# Antibody Fv variants against ribosomal protein uS15

The target is small ribosomal subunit protein uS15.

Target sequence: MITQEEQQKIIDRFGNGPNDTGTPEVQIAIFTKRIEHLTEHLEDHPNDNSTRQGLLDLVGKRRRLLNYLQENEIERYRTIRDELELRK

Starting Fv, with VH and VL each numbered sequentially: VH: QVQLQESGPGLVKPSQTLSLTCSFSGFSLEILISIIGWIRQPSGKGLEWLAHIDRQLNKFYNPSLKSRLTISKDTSKNQVSLKITSVTAADTAVYFCARMGIDSNLLDSWGQGTLVTVSS VL: DIQMTQSTSSLSASVGDRVTITCRASQSSNFEPNWYQQKPGKAVKLLIYWTDRLESGVPSRFSGSGSGTDYTLTISSLQQEDFATYFCQQSSYTSWTFGQGTKLEIK

This is the structural model for those sequences.
């Protein structure tokens, strides 16, 4: 579970204002952090099917936003890809 | 770490269906979230992408071969399978499975390949 | 989709040579090619990703460059273990497209 502090740090870093949760980069970063948390949880709890489904949903949501940026806003895509180190 | 391993029939007669299986060893999370696909290489020739399947079971096929290809994923067996119908000698190749990184679009893990020969 | 062309199918070189392998995309796009090395009996190995990023564990003599439609892989000082076939590949979610490959042979 992402904390309110972690979410605010993401909004501060990637948003267009202090309450911006709608910018694709903010959403991608939030999804990335949640994916990290769920992945760590599943390492300790591999049979947690609800968490597995949650992970699949987040990965799909993030991919759709990344595809949007890659198709329509290539420099923003490259920036968020690098800032979030999505290679690893 | 998770490894990909191809298995196939070795020898297939013309007009038959070629069936290939890509298996993961290790933790099943990789099969759940990974994008897995098939690439082949005839002797002395280049790599040809055949098909891949994503985590939501969307299927993507090489348009030139689409009518003969079926890809499927069985998460309970940690396997991705490919079928190629109506094979000819042109289908003789080494067949690789590969994993595409979840959000990087990189083929970062490859199996060692399995040779399939189509011969009478 | 985008086609990748490696016009040189084979190239002869000696240890110590600087070698450049080229790849052309059929159109300019948001494409960023990857480069792979293949040796007989070995798994295909990722060398360079997103045009010019070096994969972990790959020697620094390998580098990538390019933009638009024209891309290159360079080996600055060829080593004995570098004789292999090299492929460029487009990084697309919906299709995986490879160049024809360039076989690097010992002179």
């Amino acid at each position: 579970m992402i904390t309110q502090e972690e979410q605010q740090k993401i909004i501060d870093r990637f948003g267009n204002g202090p309450n911006d949760t709608g910018t694709p980069e903010v959403q991608i970063a939030i999804f990335t952090k949640r994916i990290e948390h769920l992945t760590e949880h599943l390492e300790d709890h591999p049979n947690d099917n609800s968490t597995r489904q949650g992970l699949l949903d987040l990965v799909g949501k993030r991919r759709r936003l990344l595809n949007y940026l890659q198709e329509n806003e290539i420099e923003r895509y490259r920036t968020i890809r690098d800032e979030l180190e999505l290679r690893k | 770490q998770v490894q990909l391993q191809e298995s196939g029939p070795g020898l297939v007669k013309p007009s038959q269906t070629l069936s290939l299986t890509c298996s993961f060893s290790g933790f099943s999370l990789e099969i759940l979230i990974s994008i897995i696909g098939w690439i082949r290489q005839p002797s002395g020739k280049g790599l040809e992408w055949l098909a891949h399947i994503d985590r939501q079971l969307n299927k993507f096929y090489n348009p030139s071969l689409k009518s003969r290809l079926t890809i499927s994923k069985d998460t309970s067996k940690n396997q991705v399978s490919l079928k190629i119908t109506s094979v000819t000698a042109a289908d003789t190749a080494v067949y690789f499975c590969a994993r595409m990184g979840i959000d990087s679009n990189l083929l970062d893990s490859w199996g060692q390949g399995t040779l399939v020969t189509v011969s009478s | 989709d985008i086609q990748m062309t490696q016009s040189t199918s084979s190239l002869s070189a000696s240890v110590g040579d600087r070698v450049t392998i080229t790849c052309r995309a059929s159109q300019s796009s948001n494409f960023e090619p990857n480069w792979y090395q293949q040796k007989p009996g070995k798994a295909v190995k990722l060398l360079i990703y997103w045009t010019d990023r070096l994969e972990s564990g790959v020697p620094s003599r390998f580098s990538g460059s390019g933009s638009g439609t024209d891309y290159t892989l360079t080996i600055s000082s060829l080593q004995q273990e570098d004789f292999a076939t090299y492929f460029c590949q487009q990084s697309s979610y919906t299709s995986w497209t490879f160049g024809q490959g360039t076989k690097l042979e010992i002179k």

All complexes described here are computer models, and the binding outcomes drawn from them are predictions rather than measurements.

## Arg52, Gln70 and the target's C-terminal end

The first mutant combines VH Leu32→Glu with VL Asn30→Asp and is predicted to be neutral. The VH glutamate lies against the target's Arg52, as the leucine does, and trades contact with target Leu56 for a salt bridge to that arginine. The VL aspartate leaves target Gln70, gains a backbone hydrogen bond to target Arg78 and comes near the like charge of target Glu75. Gains and losses may cancel, and the starting design is kept.

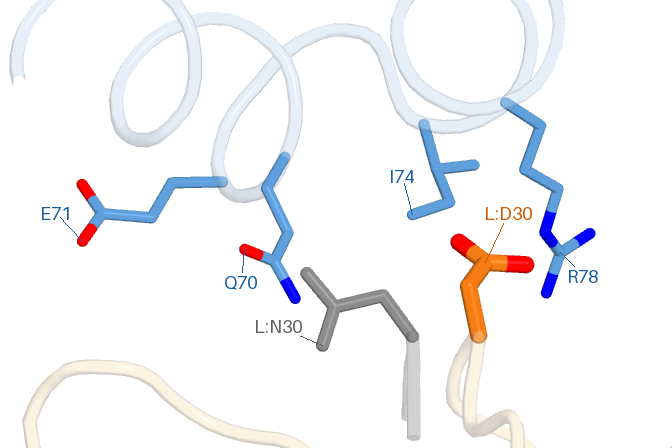
VL Asn30→Asp, with the old side chain in gray, the new one in orange, and target Gln70, Glu71, Ile74 and Arg78 in blue. Throughout, dashed lines are the polar contacts of just the one model drawn; a bond that most other predictions lack is treated as absent in the text.

With VL Tyr49→Asp and VL Arg53→His, the Fv ranks far worse. In the starting design, the tyrosine rests against target Arg87 and the arginine forms a salt bridge with target Asp82. The mutant cannot be placed reliably on the target, so its contacts are unknown. Losing the aromatic surface, the charge pair or both could be responsible.

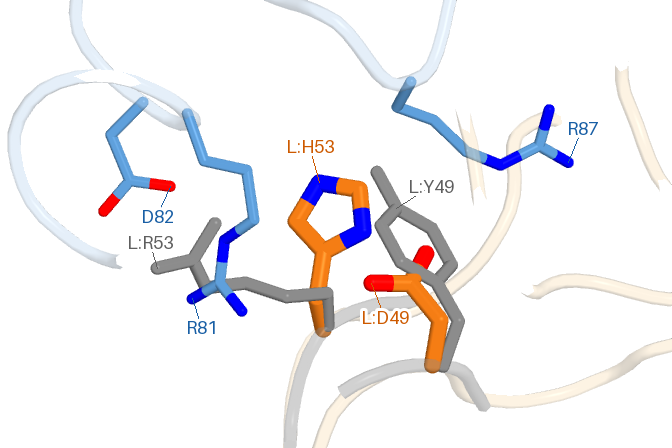
VL Arg53→His and VL Tyr49→Asp, overlaid on the earlier design's pose, with target Arg81, Asp82 and Arg87.

## The VH loops along Leu55 and Val59

Pairing VH Ile102→Trp with VL Glu55→Asp is predicted to be harmless, with no gain. The tryptophan keeps contact with target Val59 and reaches Ile35, but the backbone hydrogen bond to target Arg63 disappears, and VH Asp103 leaves target Leu66. The shorter VL acid still pairs with target Arg87, suggesting some freedom in side-chain length there. Neither mutation is carried forward.

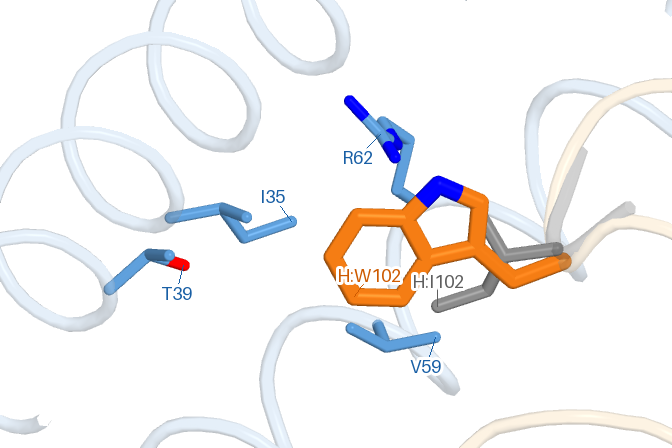
VH Ile102→Trp beside target Ile35, Thr39, Val59 and Arg62.

The mutant carrying VH Leu29→Val and VH Ile102→Pro is predicted to bind better. The valine retains the leucine's contacts with target Thr39 and Leu55 and adds Leu42. The proline stays against target Val59, though without the backbone hydrogen bond to Arg63 in this model. A compact branched side chain may fit its patch more closely, and proline may stiffen CDR-H3, but the effects cannot be separated. This becomes the best design so far.

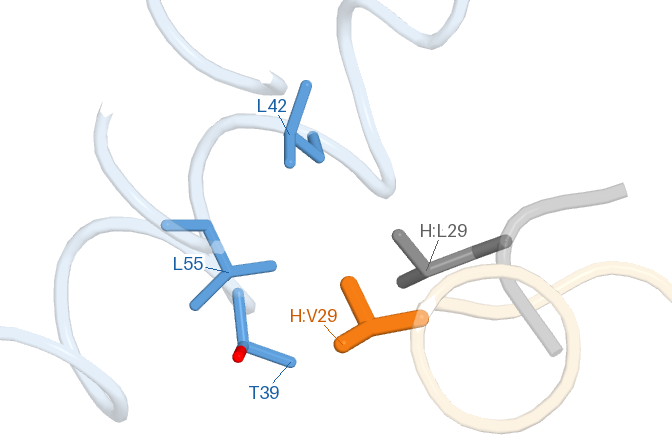
VH Leu29→Val beside target Thr39, Leu42 and Leu55.

On that background, VH Leu32→Ile with VH Gly101→Asp is predicted to be deleterious. Isoleucine meets target Arg52 and Leu56 just as leucine does. The glycine only grazes target Lys88, and the aspartate finds no consistent partner. Nearby, VH Asp103 loses target Leu66 while VH Asp108 settles against target Arg87. Replacing glycine may strain the loop, but the contacts offer no clear explanation.

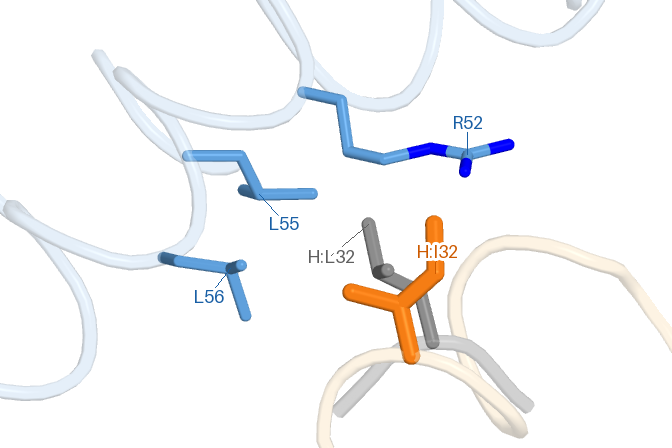
VH Leu32→Ile with target Arg52, Leu55 and Leu56.

## The arginine-rich surface and the Thr39 patch

Introducing VH Asp108→Lys and VL Glu32→Gln makes the Fv far less likely to bind, by the model. Both original acids form salt bridges, the aspartate with target Arg87 and the glutamate with target Arg78 and Arg81. No dependable complex emerges for the mutant. Reversing one charge and removing the other probably spoils the match to this basic surface, although the share of each is unknown.

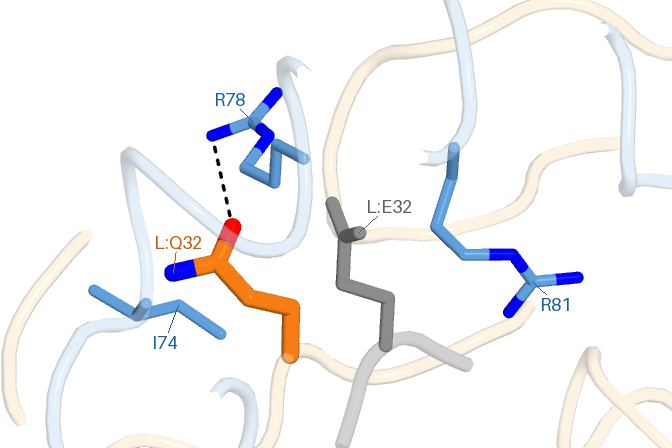
VL Glu32→Gln with target Ile74, Arg78 and Arg81.

VL Asn30→Val together with VL Trp50→Gln ranks worse. The valine side chain cannot reproduce the asparagine's hydrogen bond to the backbone of target Gln70, and it touches Glu71 in place of Ile74. The tryptophan spans target Arg81 and Arg87, whereas glutamine reaches only Arg81. CDR-H3 also gains and loses contacts. A broad aromatic ring suits the flat charged end of arginine, so its removal is a plausible cost, as is the missing hydrogen bond.

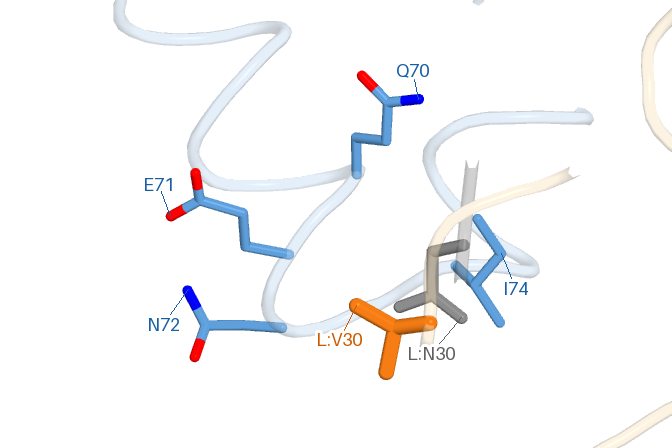
VL Asn30→Val with target Gln70, Glu71, Asn72 and Ile74.

The combination of VH Val29→Tyr and VL Tyr49→Ile is predicted to be harmful. The new VH tyrosine touches target Thr39 and Leu55 but misses Leu42, perhaps because it is too bulky to sit as valine does. The VL isoleucine hardly reaches target Arg87, and the salt bridge from VH Asp108 to that arginine also goes. The framework tyrosine may therefore help position Arg87 for other partners.

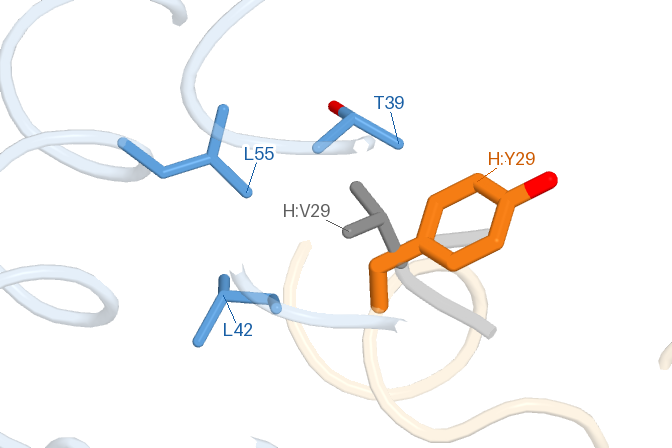
VH Val29→Tyr with target Thr39, Leu42 and Leu55.

A mutant with VH Leu32→Ile and VH Asp103→Trp is predicted to bind worse. The isoleucine again preserves the leucine's contacts. The tryptophan spreads over target Val59, Arg62 and Lys88 and hydrogen-bonds to the Lys88 backbone, but gives up the aspartate's salt bridge with Arg62 and its contact with Leu66. Added surface may not repay the lost charge pair. However, both mutants containing VH Ile32 rank worse, so it could contribute too.

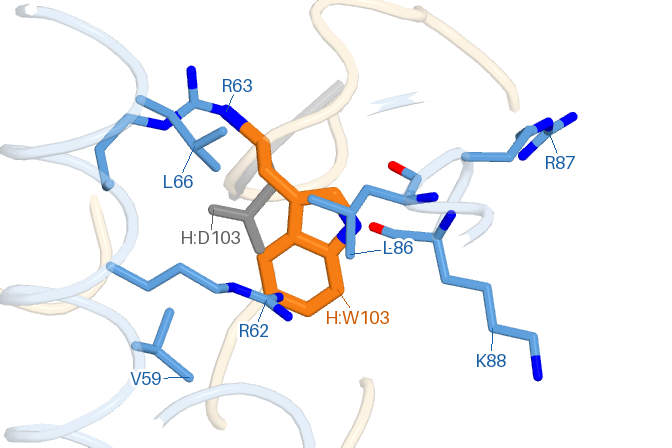
VH Asp103→Trp among target Val59, Arg62, Arg63, Leu66 and Lys88.

When VH Val29→Glu accompanies VL Trp50→Ile, the design ranks far worse. Its placement on the target is too uncertain to read contacts from. Judging by the old ones, the glutamate would bring a charge to the largely nonpolar patch of target Thr39, Leu42 and Leu55, while the isoleucine would leave target Arg81 and Arg87 without the tryptophan ring. Either could be costly.

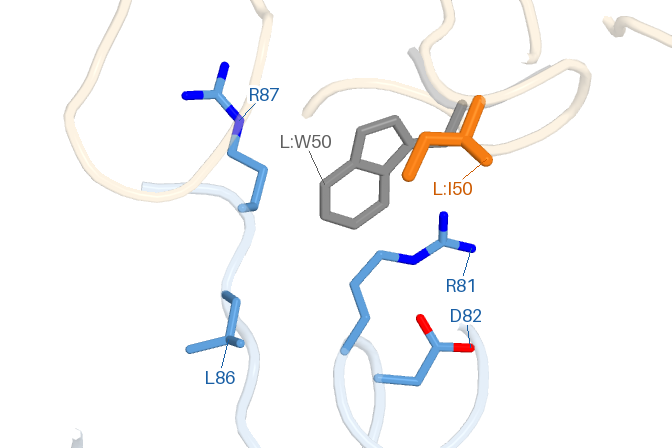
VL Trp50→Ile, overlaid on the earlier design's pose, with target Arg81, Asp82, Leu86 and Arg87.

## The helix from Leu56 to Glu71

VH Leu106→Val plus VL Phe31→Leu is predicted to be neutral. The smaller VH residue now only brushes target Arg87. The VL leucine loses the phenylalanine's contact with target Gln70 and makes just a glancing one with Arg78. Neither original contact appears essential, and the best design so far is unchanged.

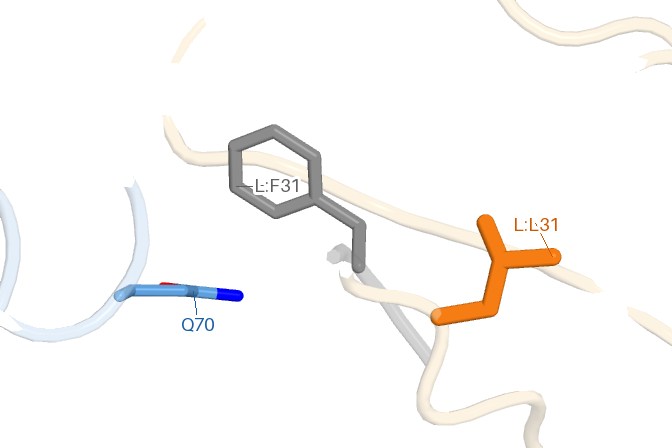
VL Phe31→Leu beside target Gln70.

With VH Arg55→Trp and VH Leu106→Val, the Fv is predicted to bind far better. The arginine contacts only target Leu56, including a hydrogen bond to its backbone. Tryptophan keeps those interactions and extends along the target helix over Val59, Gly60 and Arg63. The valine lies against target Arg87, as the leucine does. Elsewhere, VH Asn105 gains hydrogen bonds to target Arg63 and Gln70, and VH Leu32 loses target Leu56.

Because VH Val106 also appears in the preceding neutral mutant, the tryptophan is the likelier source of the gain, though it is never tested alone. Target Gly60 has no side chain and plausibly leaves room for a flat ring, and removing a positive charge near target Arg63 may help as well. Both mutations are carried forward in the new best design so far.

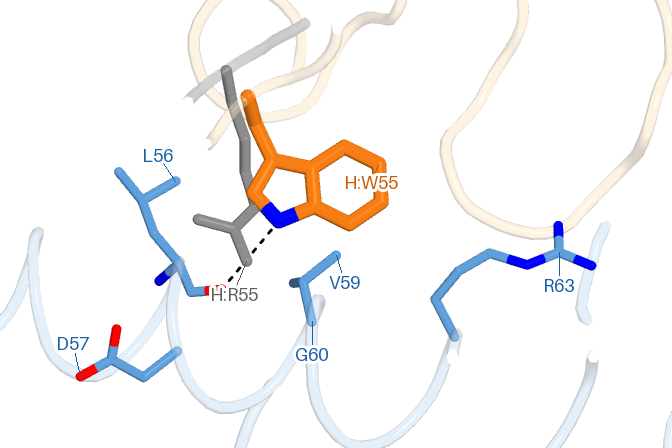
VH Arg55→Trp with target Leu56, Asp57, Val59, Gly60 and Arg63.

Against this design, VH Pro102→Gly with VL Asn30→His ranks worse. Glycine retains the backbone hydrogen bond to target Arg63 that proline makes in this background, but loses Val59 and probably loosens the loop. Its neighbours VH Asp103 and Ser104 lose target Leu66 and Arg87, respectively. The histidine hydrogen-bonds to the backbone of target Gln70 and Glu71 but leaves Ile74, so either site could contribute.

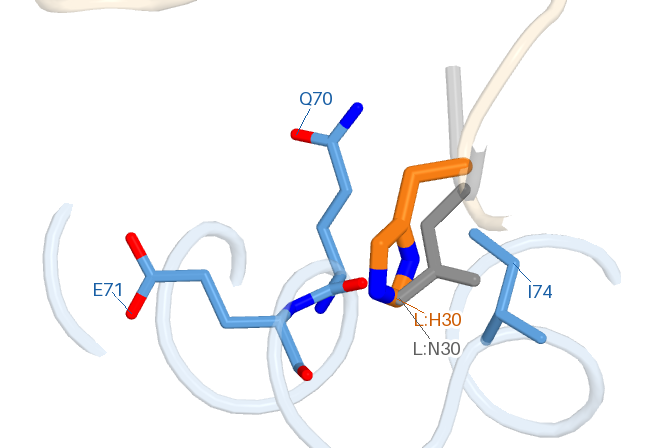
VL Asn30→His with target Gln70, Glu71 and Ile74.

Making VH Val29→Gln and VH Trp55→Met together is predicted to be deleterious. The polar glutamine keeps target Thr39 but loses Leu42 and Leu55. Methionine covers target Leu56 and Val59 without reaching Gly60 or Arg63, and it lacks the ring NH that can donate a hydrogen bond to the Leu56 backbone. VH Asn105 also loses its bond to target Gln70. Both sites appear to fit less closely.

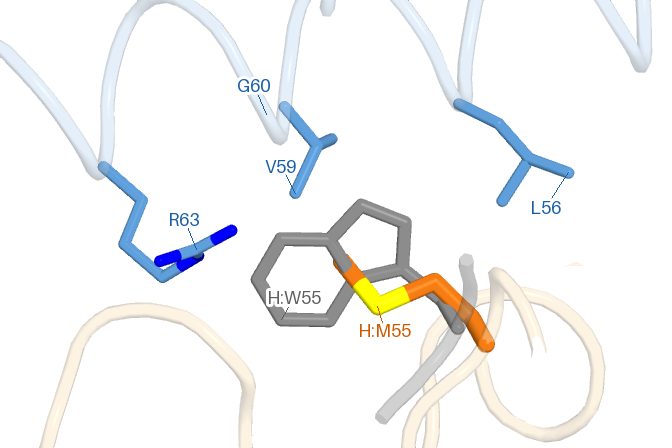
VH Trp55→Met with target Leu56, Val59, Gly60 and Arg63.

The mutant bearing VH Pro102→Arg and VL Tyr93→Arg is less likely to bind, by the model. The VH arginine still touches target Val59, but loses the backbone hydrogen bond to Arg63 and sits near the positive charge of Arg62. The VL arginine exchanges the tyrosine's contact with target Arg63 for one with Asn67 and a salt bridge to Glu71. That bridge apparently cannot offset the lost contacts and the likely repulsion.

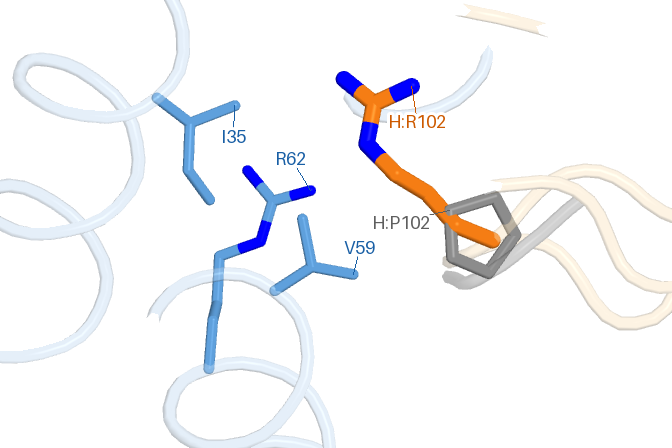
VH Pro102→Arg with target Ile35, Val59 and Arg62.

## The flanks of the interface

VH Gln56→Tyr combined with VL Glu55→Gln is predicted to be harmful. Both the old and new VH side chains merely skim the target around Leu56. The clearer change is in VL, where the salt bridge to target Arg87 becomes a hydrogen bond from an uncharged side chain. Since aspartate here keeps the bridge in a neutral mutant, loss of the charge is the more plausible cause.

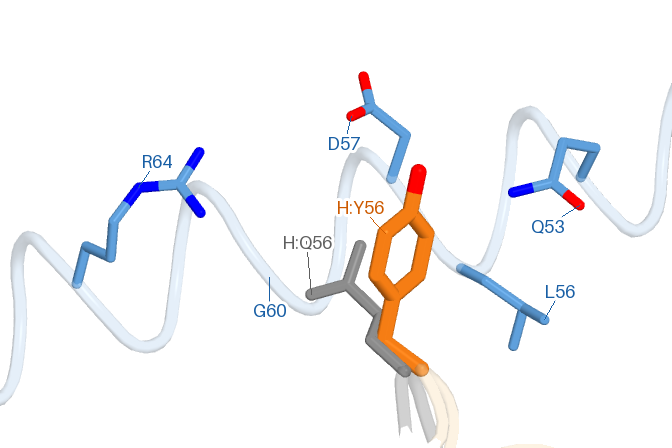
VH Gln56→Tyr with target Gln53, Leu56, Asp57, Gly60 and Arg64.

A mutant with VH Leu32→Glu and VL Asn30→Gln ranks about level with the best design so far. The glutamate again adds a salt bridge to target Arg52. The glutamine hydrogen-bonds to the backbone of target Gln70 and Glu71 but loses Ile74, and VL Phe31 parts from target Gln70. New polar interactions may balance the lost packing, and neither mutation is kept.

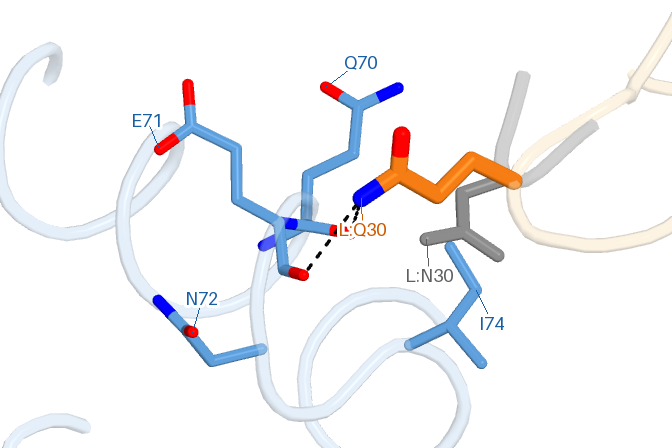
VL Asn30→Gln with target Gln70, Glu71, Asn72 and Ile74.

## The interface as a whole

The best design overall carries VH Leu29→Val, Arg55→Trp, Ile102→Pro and Leu106→Val, with VL unchanged. It is predicted to bind far better than the starting Fv, and its interface is modelled with confidence.

Final sequence: VH: QVQLQESGPGLVKPSQTLSLTCSFSGFSVEILISIIGWIRQPSGKGLEWLAHIDWQLNKFYNPSLKSRLTISKDTSKNQVSLKITSVTAADTAVYFCARMGPDSNVLDSWGQGTLVTVSS VL: DIQMTQSTSSLSASVGDRVTITCRASQSSNFEPNWYQQKPGKAVKLLIYWTDRLESGVPSRFSGSGSGTDYTLTISSLQQEDFATYFCQQSSYTSWTFGQGTKLEIK

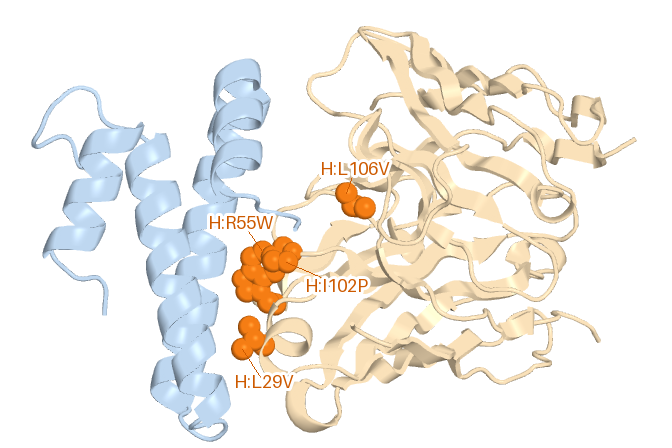
The whole final complex, with the target in pale blue, the binder in pale orange and the side chains that differ from the start as orange spheres.

Every mutant changes two residues, so preferences at single positions are inferences. Along the target's nonpolar helical surface, the predictions favor a compact hydrophobic residue such as VH Val29 against Thr39, Leu42 and Leu55, and a broad, hydrogen-bonding ring such as VH Trp55 over Leu56, Val59, Gly60 and Arg63. VH position 102 suits a nonpolar residue on target Val59, with proline in the best design. VH positions 32 and 106 and VL position 31 tolerate some variation, while VL position 30 appears to accept asparagine, aspartate or glutamine.

Around the target's arginines, the predictions favor acids supported by aromatic rings. VH Asp103 pairs with target Arg62, VL Glu32 with target Arg78 and Arg81, and both VH Asp108 and VL Glu55 with target Arg87. VL Tyr49 and Trp50 add ring surfaces against Arg87, and VL Tyr93 does so against target Arg63. The predictions argue against neutralizing or reversing these acids, removing these rings, placing glycine or arginine at VH position 102, or putting a bulky or polar residue at VH position 29.